Interviewer: What surface does this minibinder cover on its target, dephospho-CoA kinase from Fusobacteriota?

The target sequence is MILGLTGGIASGKSTVSKRLKELGSYIIDADKISREVSDSLKVLKKLEQNFGPEIIDNGHLDRQKLREIVFENKEKRELLNEIMHPVIVKKIIEEIEKNREKELIILDIPLLYETGLEYLCDKVLVVCTDEEIQIERVKVRDGIEWKLAKKIIDAQMPLRKKINKADIYIENNGNLEELLKKVELIYREITK

The starting binder is EEEEELEGLSGEEKASRRLARLARAYQKAEKEGDEEAAEILEKLVDRYAENFGPHSLIDFYLQ

Predicted complex (target, then binder):
């Protein structure tokens, strides 16, 4: 079974992912896969061909330089997506096939819906937190005023949209022990 | 650089941290009465927030 795992900023998704791994789940980490893809020779050649030689530094991708090139240019951001997305999807599918015998595979993709990868999942688990708690966590974490923390929370895909698309959701509003118990109950229900 | 501090974070979390750094800079300029810097930084914060999705994807792809 393939369970997609996503959540909002400061929702505690990493804690949920870590607990699922401890319980015996196989984790496919999409951020790790993306890093591996961006370091591959095939992808580096495509990136150089499309963005120029200045993005290569001593045989490696100059990630900061490429970020600067695409930052304010929608067409270049779309080109980056067109180069990266198919390779990342192929790598994710390869990892799924390698581990098909596993009872539970967690597809850990923070931007699951934003990347349009939910179709790879049998079910989706969203880790969510009440908006006021998210804002307070960001405010404290980053040392900024409430209004600025709220602006950061409001900039992401609305949590209501993620919940409406989810098969399962976990609320993480404070107590770590309660969160871990909820994760264990979900694991047992899925793997029975 | 700050890349080491961001290591292991998701693209969305990296984008959140970059926006927060801009927001903190704006907050500091406002408190210090640096009206010119505050105006520039406020526009940068707003522009980054309006494009948060694209910035999250950039950080996801450029891990």
């Amino acid at each position: 079974m393939i369970l997609g795992l996503t959540g909002g900023i400061a929702s505690g998704k990493s804690t949920v992912s870590k607990r699922l791994k401890e319980l015996g789940s196989y984790i496919i980490d999409a951020d790790k896969i993306s890093r591996e893809v961006s370091d591959s020779l095939k992808v580096l050649k495509k990136l150089e061909q499309n963005f120029g030689p200045e993005i290569i530094d001593n045989g490696h991708l100059d990630r900061q330089k490429l970020r600067e090139i695409v930052f304010e240019n929608k067409e270049k951001r779309e080109l980056l997506n067109e180069i990266m997305h198919p390779v990342i999807v192929k790598k994710i599918i390869e990892e799924i096939e390698k581990n098909r015998e596993k009872e539970l595979i967690i597809l850990d993709i923070p931007l699951l819906y934003e990347t349009g990868l939910e179709y790879l999942c049998d079910k989706v688990l969203v880790v969510c937190t009440d908006e006021e708690i998210q804002i307070e966590r960001v405010k404290v974490r980053d040392g900024i005023e409430w209004k600025l923390a709220k602006k950061i929370i409001d900039a992401q895909m609305p949590l209501r949209k993620k919940i409406n698309k989810a098969d399962i959701y976990i609320e993480n509003n404070g107590n770590l022990e309660e969160l871990l118990k909820k994760v264990e109950l979900i694991y047992r229900e899925i793997t029975k | 650089e700050e890349e080491e501090e961001l290591e292991g974070l998701s693209g969305e979390e990296k984008a959140s941290r970059r926006l927060a750094r801009l927001a903190r800079a704006y907050q500091k300029a406002e408190k210090e009465g640096d009206e010119e810097a505050a105006e520039i930084l406020e526009k940068l914060v707003d522009r980054y927030a309006e494009n948060f999705g694209p910035h999250s994807l950039i950080d996801f792809y450029l891990q």

Designer: It covers several helices and their neighbouring loops, where hydrophobic patches lie among charged side chains. The binder's second and third helices supply most of the contacts. All structures and binding effects here are computed, and none is measured.

Interviewer: The first round puts phenylalanine in place of Leu62, late in the binder's third helix. What happens?

Designer: It comes out behind in the prediction. Leucine rests against the target's Arg63, Leu66, Arg67 and Leu80. The ring reaches further, to target residues including Ser38 and Met84, but gives up Arg67, while the binder's Tyr48 and Ile58 lose contacts too. The extra bulk may disturb how the helix sits.

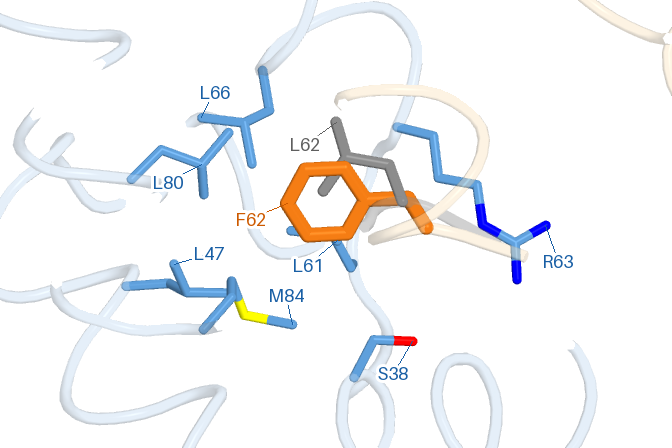
Phenylalanine (orange) in place of Leu62 (gray), with target residues in blue, including Arg63, Leu66 and Leu80. Here and below, any dashes link polar atoms that lie close in one sampled model; the text follows the consensus of the predictions, so the two can differ.

Interviewer: And glutamine in place of the neighbouring Tyr61?

Designer: Predicted binding is reduced. Tyrosine lies against the target's Leu80, Met84 and Ile88 and hydrogen-bonds to Asn81. Glutamine makes only a backbone hydrogen bond to the target's Ser34, so it seems a poor substitute for a ring with a polar tip.

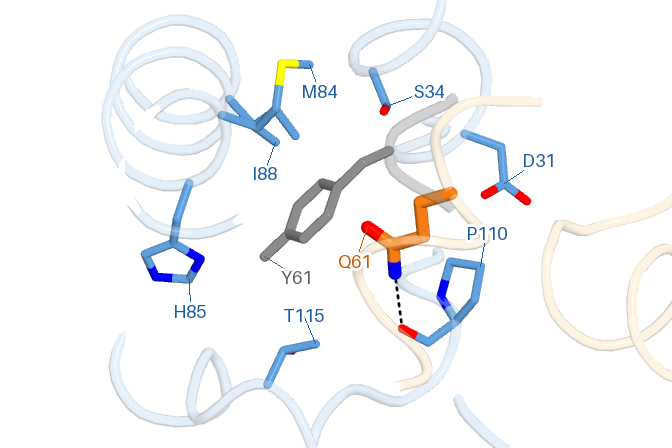
Glutamine in place of Tyr61, with the target's Ser34, Met84 and Ile88.

Interviewer: What about phenylalanine in place of Glu1, with leucine in place of Phe60?

Designer: The pair falls behind in the prediction. Position 1 has no lasting target contact either way. Phe60 nestles among the target's Ala30, Asp31, Ser34, Ile88, Leu111 and Thr115, whereas leucine keeps just the backbone hydrogen bond to Ser34. That lost packing is the likelier cause, though neither replacement is tested alone.

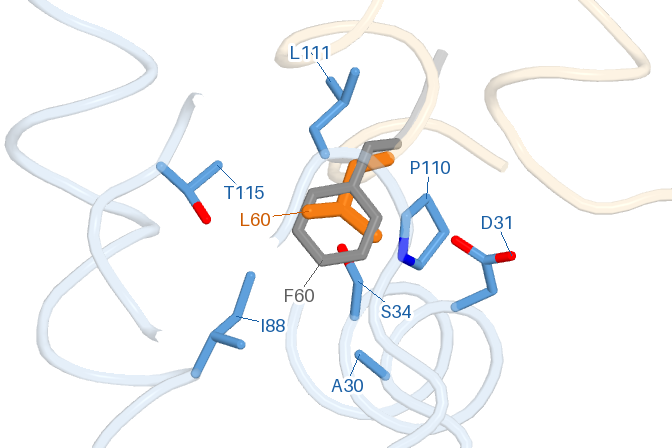
Leucine in place of Phe60, with the target's Ala30, Ser34, Ile88 and Leu111.

Interviewer: How does tyrosine in place of Glu12 fare, together with glutamate in place of Asp46?

Designer: Predicted binding is improved, and this becomes the parent sequence, on which later rounds build. Glu12, early in the second helix, has a salt bridge to the target's Lys162 but sits near the like-charged Glu114. Tyrosine sheds both, keeps the target's Ile9 and Leu111, adds packing on Gly8 and Pro110, and hydrogen-bonds to Gln156. The longer Glu46 preserves a salt bridge to the target's Lys151 and also lies against it. Either replacement could contribute.

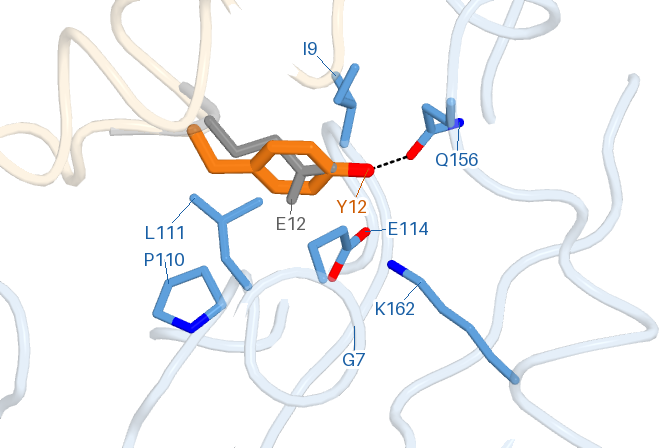
Tyrosine in place of Glu12, with the target's Ile9, Pro110, Leu111 and Gln156.

Interviewer: Next is proline in place of Leu19, within the second helix.

Designer: That lands far behind in the prediction. Leucine touches the target's Ile152, but with proline the binder has no reliable modelled position. Proline lacks the backbone hydrogen that a helix needs, so distortion is plausible.

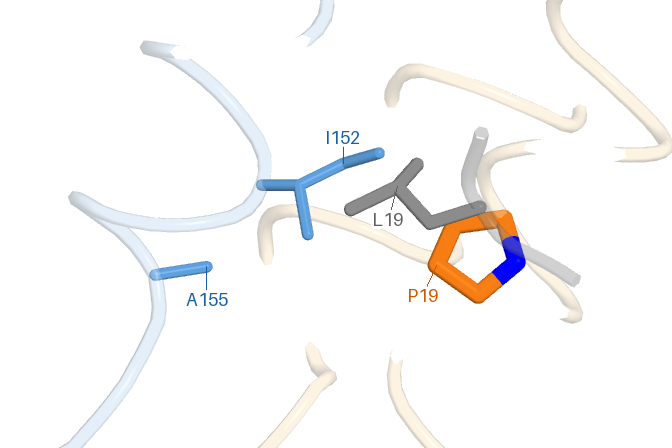
Proline in place of Leu19, with the target's Ile152 and Ala155.

Interviewer: Suppose it is alanine in place of Leu19, with arginine in place of Tyr26?

Designer: Predicted binding is sharply reduced, and the binder's placement is again uncertain. In the parent sequence, these residues cover the target's Ile152 and Leu148. Alanine suits helices, so lost hydrophobic coverage may matter here, although the arginine could also be responsible.

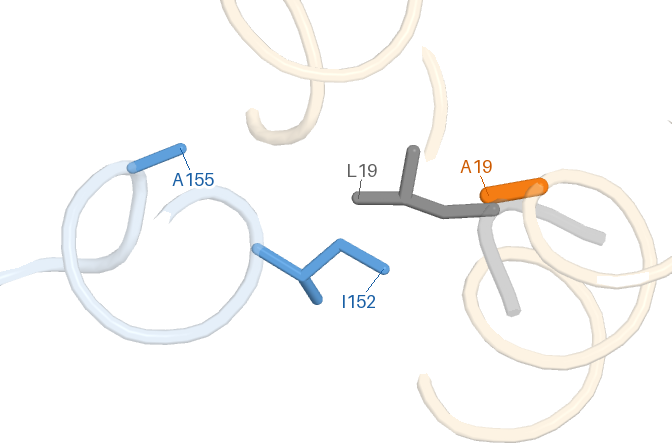
Alanine in place of Leu19, with the target's Ile152 and Ala155.

Interviewer: In the third helix, what of aspartate in place of Pro54 and glutamate in place of Asp59?

Designer: Together they come out ahead in the prediction and join the parent sequence. Proline only leans on the target's Arg77, while aspartate adds a salt bridge. Glu59 retains the salt bridge to the target's Arg67 and now packs against it. Acids suit this basic patch, and removing proline may help the helix, but the credit cannot be divided.

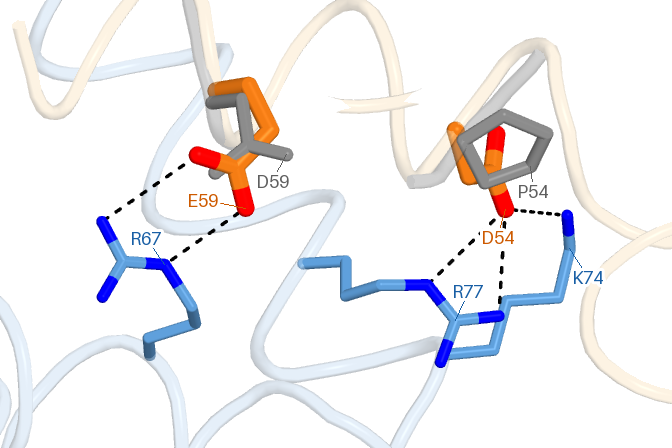
Aspartate in place of Pro54 and glutamate in place of Asp59, with the target's Arg67, Lys74 and Arg77.

Interviewer: And glutamate in place of Gly53, alone?

Designer: Predicted binding is improved, so it is carried forward. Glycine makes no consistent contact, and glutamate touches the target's Glu114. A meeting of like charges hardly explains the gain. Perhaps replacing flexible glycine steadies the third helix.

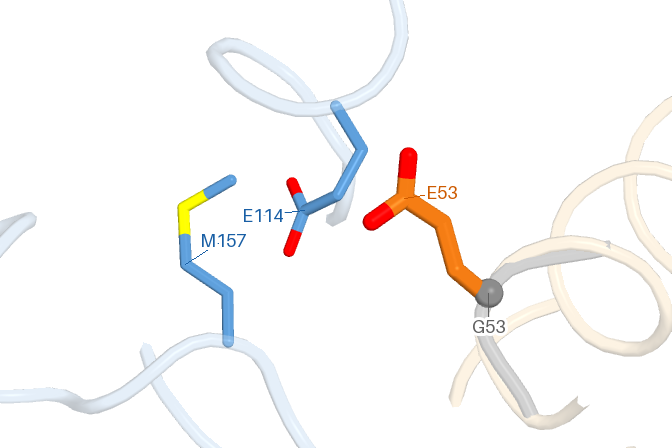
Glutamate in place of Gly53, with the target's Glu114 and Met157.

Interviewer: What does proline in place of Leu19 do in this updated parent sequence?

Designer: It trails far behind in the prediction. Proline keeps leucine's contact with the target's Ile152, but further along the helix, the binder's Arg17 loses its salt bridge to the target's Asp142, and Arg24 leaves the target's Ile144. That would fit a distorted helix.

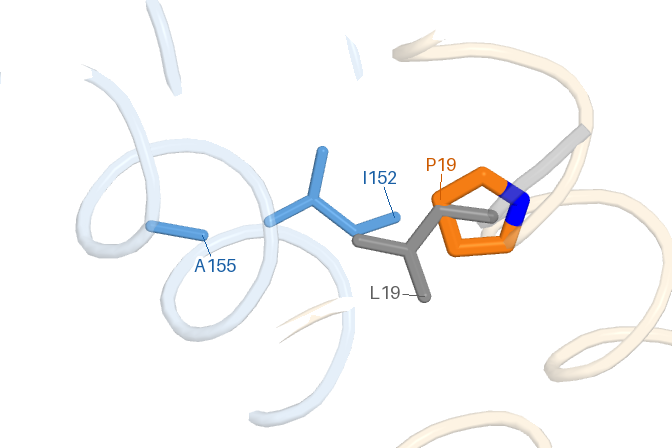
Proline in place of Leu19, beside the target's Ile152 and Ala155.

Interviewer: Then comes glutamate in place of Leu9, with isoleucine in place of Val45.

Designer: Predicted binding is reduced. Position 9, in a binder loop, stays clear of the target, and isoleucine meets the target's Lys151 more fully than valine. However, the binder's Gly11 loses its backbone hydrogen bond to the target's Asp31, and Tyr12 leaves the target's Pro110. Either replacement might cause that shift.

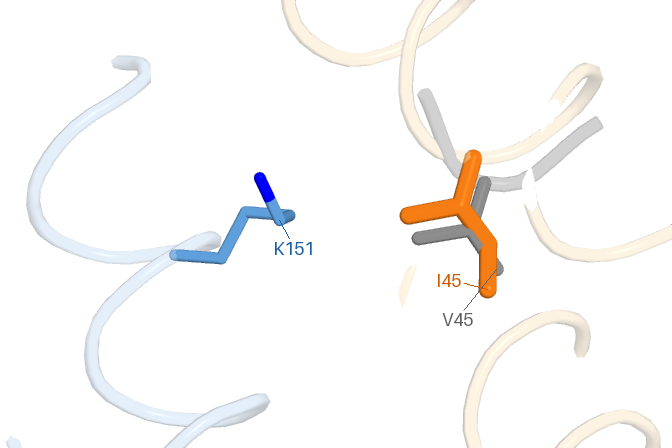
Isoleucine in place of Val45, with the target's Lys151.

Interviewer: How about methionine in place of Leu22 and leucine in place of Ala49?

Designer: The prediction puts them far behind. Methionine just brushes the target's Phe71, where Leu22 has no regular contact. Ala49, in the third helix, grazes the target's Lys151 and Ala155, while leucine presses on Lys151 and Ile152. Meanwhile, the binder's Gly11 loses its hydrogen bond, and Tyr12 leaves the target's Gly8 and Pro110. Added bulk may be displacing the binder.

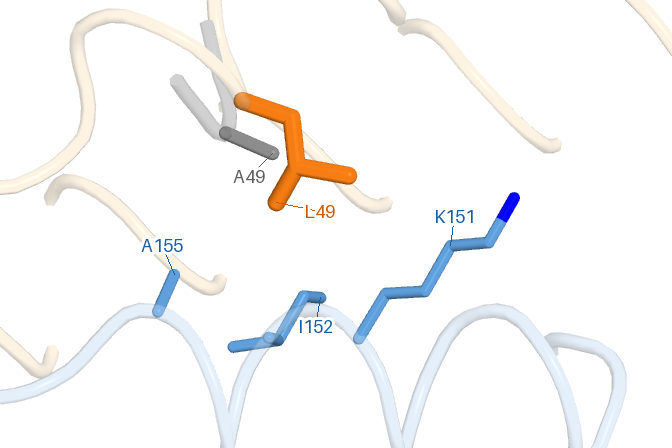
Leucine in place of Ala49, with the target's Lys151, Ile152 and Ala155.

Interviewer: What follows from isoleucine in place of Arg18, with leucine in place of Phe60?

Designer: Predicted binding is greatly reduced. Isoleucine removes a like-charge encounter with the target's Arg67, but also the packing there. Leu60 stays near the target's Asp31 and Ser34 without reaching Ala30, Ile88 or Leu111. Both designs with Leu60 suggest that the ring matters, though each carries another replacement.

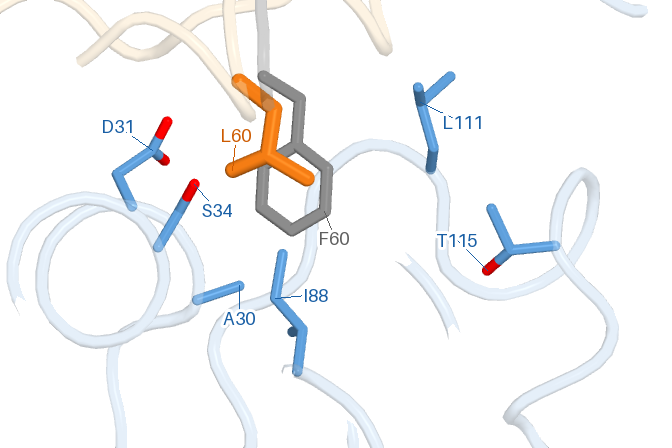
Leucine in place of Phe60, with the target's Asp31, Ser34, Ile88 and Leu111.

Interviewer: And leucine in place of Ala49, paired with alanine in place of Ser56?

Designer: This comes out far behind in the prediction. Alanine has a fainter contact with the target's Leu111 than serine does. Leu49 again meets the target's Lys151 and Ile152, and the same losses at the binder's Gly11 and Tyr12 recur, which casts suspicion on the leucine.

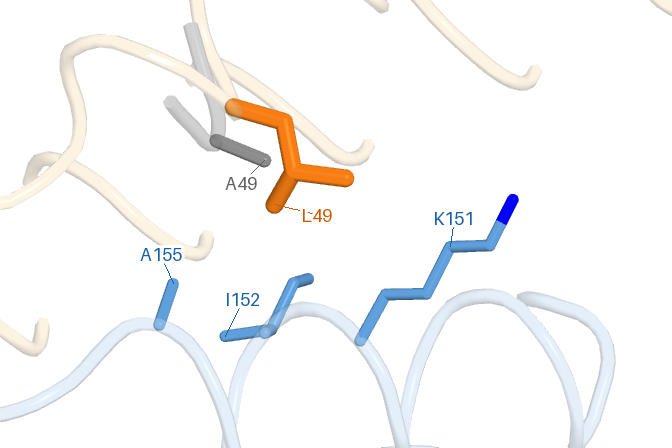
Leucine in place of Ala49, beside the target's Lys151, Ile152 and Ala155.

Interviewer: What if alanine in place of Ser56 accompanies proline in place of Leu19?

Designer: Predicted binding is much reduced. Both positions keep their target partners, Leu111 and Ile152 respectively, so the local contacts explain little. Proline alone already brings a large predicted loss, which leaves alanine's own effect unclear.

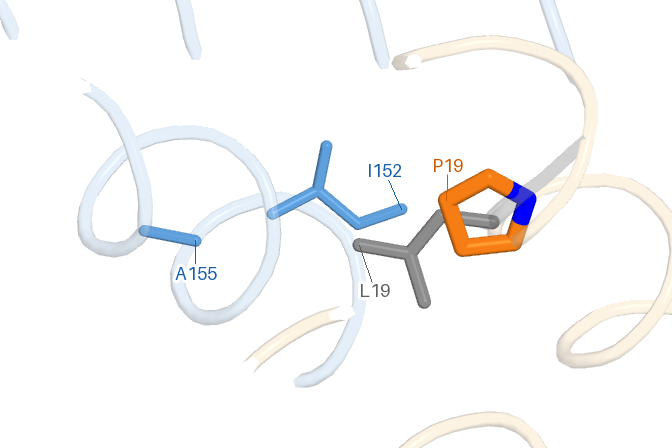
Proline in place of Leu19, near the target's Ile152 and Ala155.

Interviewer: How does methionine in place of Leu22 do by itself?

Designer: Predicted binding is essentially unchanged, and the parent sequence stays. Methionine adds only a glancing touch on the target's Phe71, which the binder's Leu44 now also meets. This points to Leu49 as the likely problem in their earlier pairing.

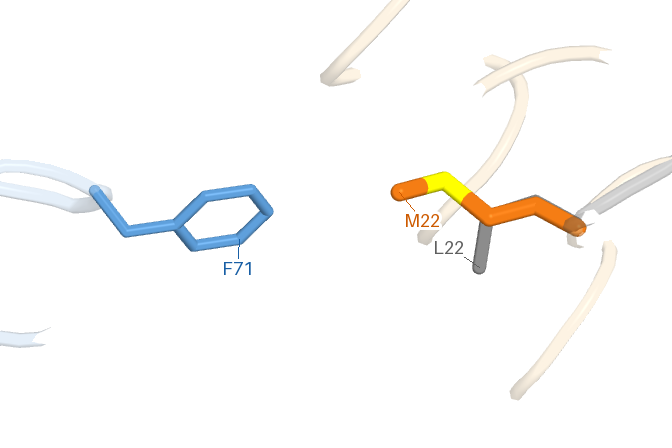
Methionine in place of Leu22, with the target's Phe71.

Interviewer: And asparagine in place of Gln27, further along the second helix?

Designer: It falls far behind in the prediction. Glutamine hydrogen-bonds to the target's backbone at Gly143 and Glu145 and lies against Ile144. Asparagine loses those contacts and merely skims the target's Glu145 and Leu148. It offers the same amide on a side chain one carbon shorter, so reach appears decisive.

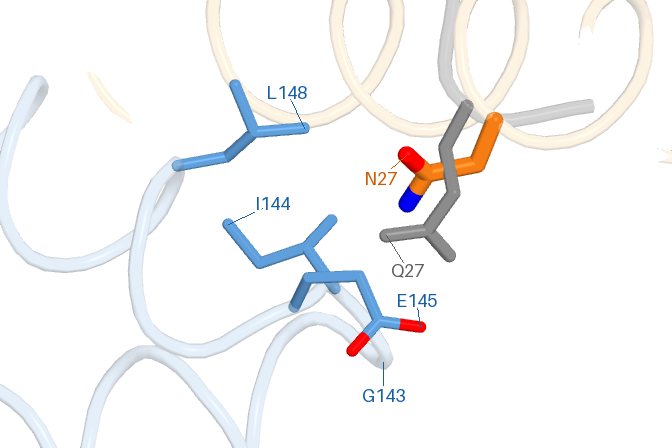
Asparagine in place of Gln27, with the target's Gly143, Ile144, Glu145 and Leu148.

Interviewer: What about glutamate in place of Leu6, with leucine in place of Ala49?

Designer: Predicted binding is heavily reduced. Position 6, in the first helix, holds no contact with either side chain. Leu49 once more presses on the target's Lys151 and Ile152, with the familiar losses at the binder's Gly11 and Tyr12. The same pattern with different partners suggests there is too little room for leucine.

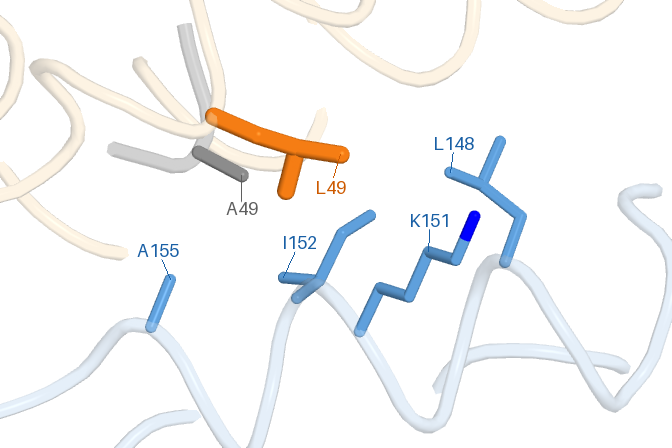
Leucine in place of Ala49, with the target's Leu148, Lys151, Ile152 and Ala155.

Interviewer: Which design is best overall?

Designer: The one carrying Tyr12, Glu46, Glu53, Asp54 and Glu59. It comes out far ahead of the start in the prediction, with a confidently modelled interface.

Its sequence is EEEEELEGLSGYEKASRRLARLARAYQKAEKEGDEEAAEILEKLVERYAENFEDHSLIEFYLQ

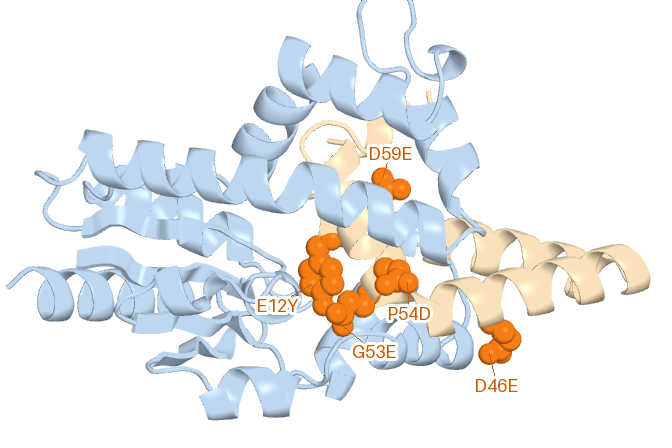
The whole final complex, with the target pale blue, the binder pale orange and side chains that differ from the start as orange spheres.

Interviewer: So what does this target want from a binder?

Designer: The predictions favor aromatic rings at binder positions 60 and 61, around the target's Ile88, with leucine at 62. They favor Leu19 and Tyr26 over the target's Ile152 and Leu148, and glutamine at 27, long enough to reach the backbone of the target's loop.

Tyr12 against the target's Ile9 and Pro110 is favored as part of a pair with Glu46, which faces the target's Lys151. So are acids at 54 and 59, facing the target's Arg77 and Arg67. Glutamate is preferred to glycine at 53.

The predictions argue against proline at 19, shortening Gln27, removing the rings at 60 and 61, and adding bulk at 62 or, most likely, 49. Extra local contact appears to be a poor trade when the binder loses its hold elsewhere.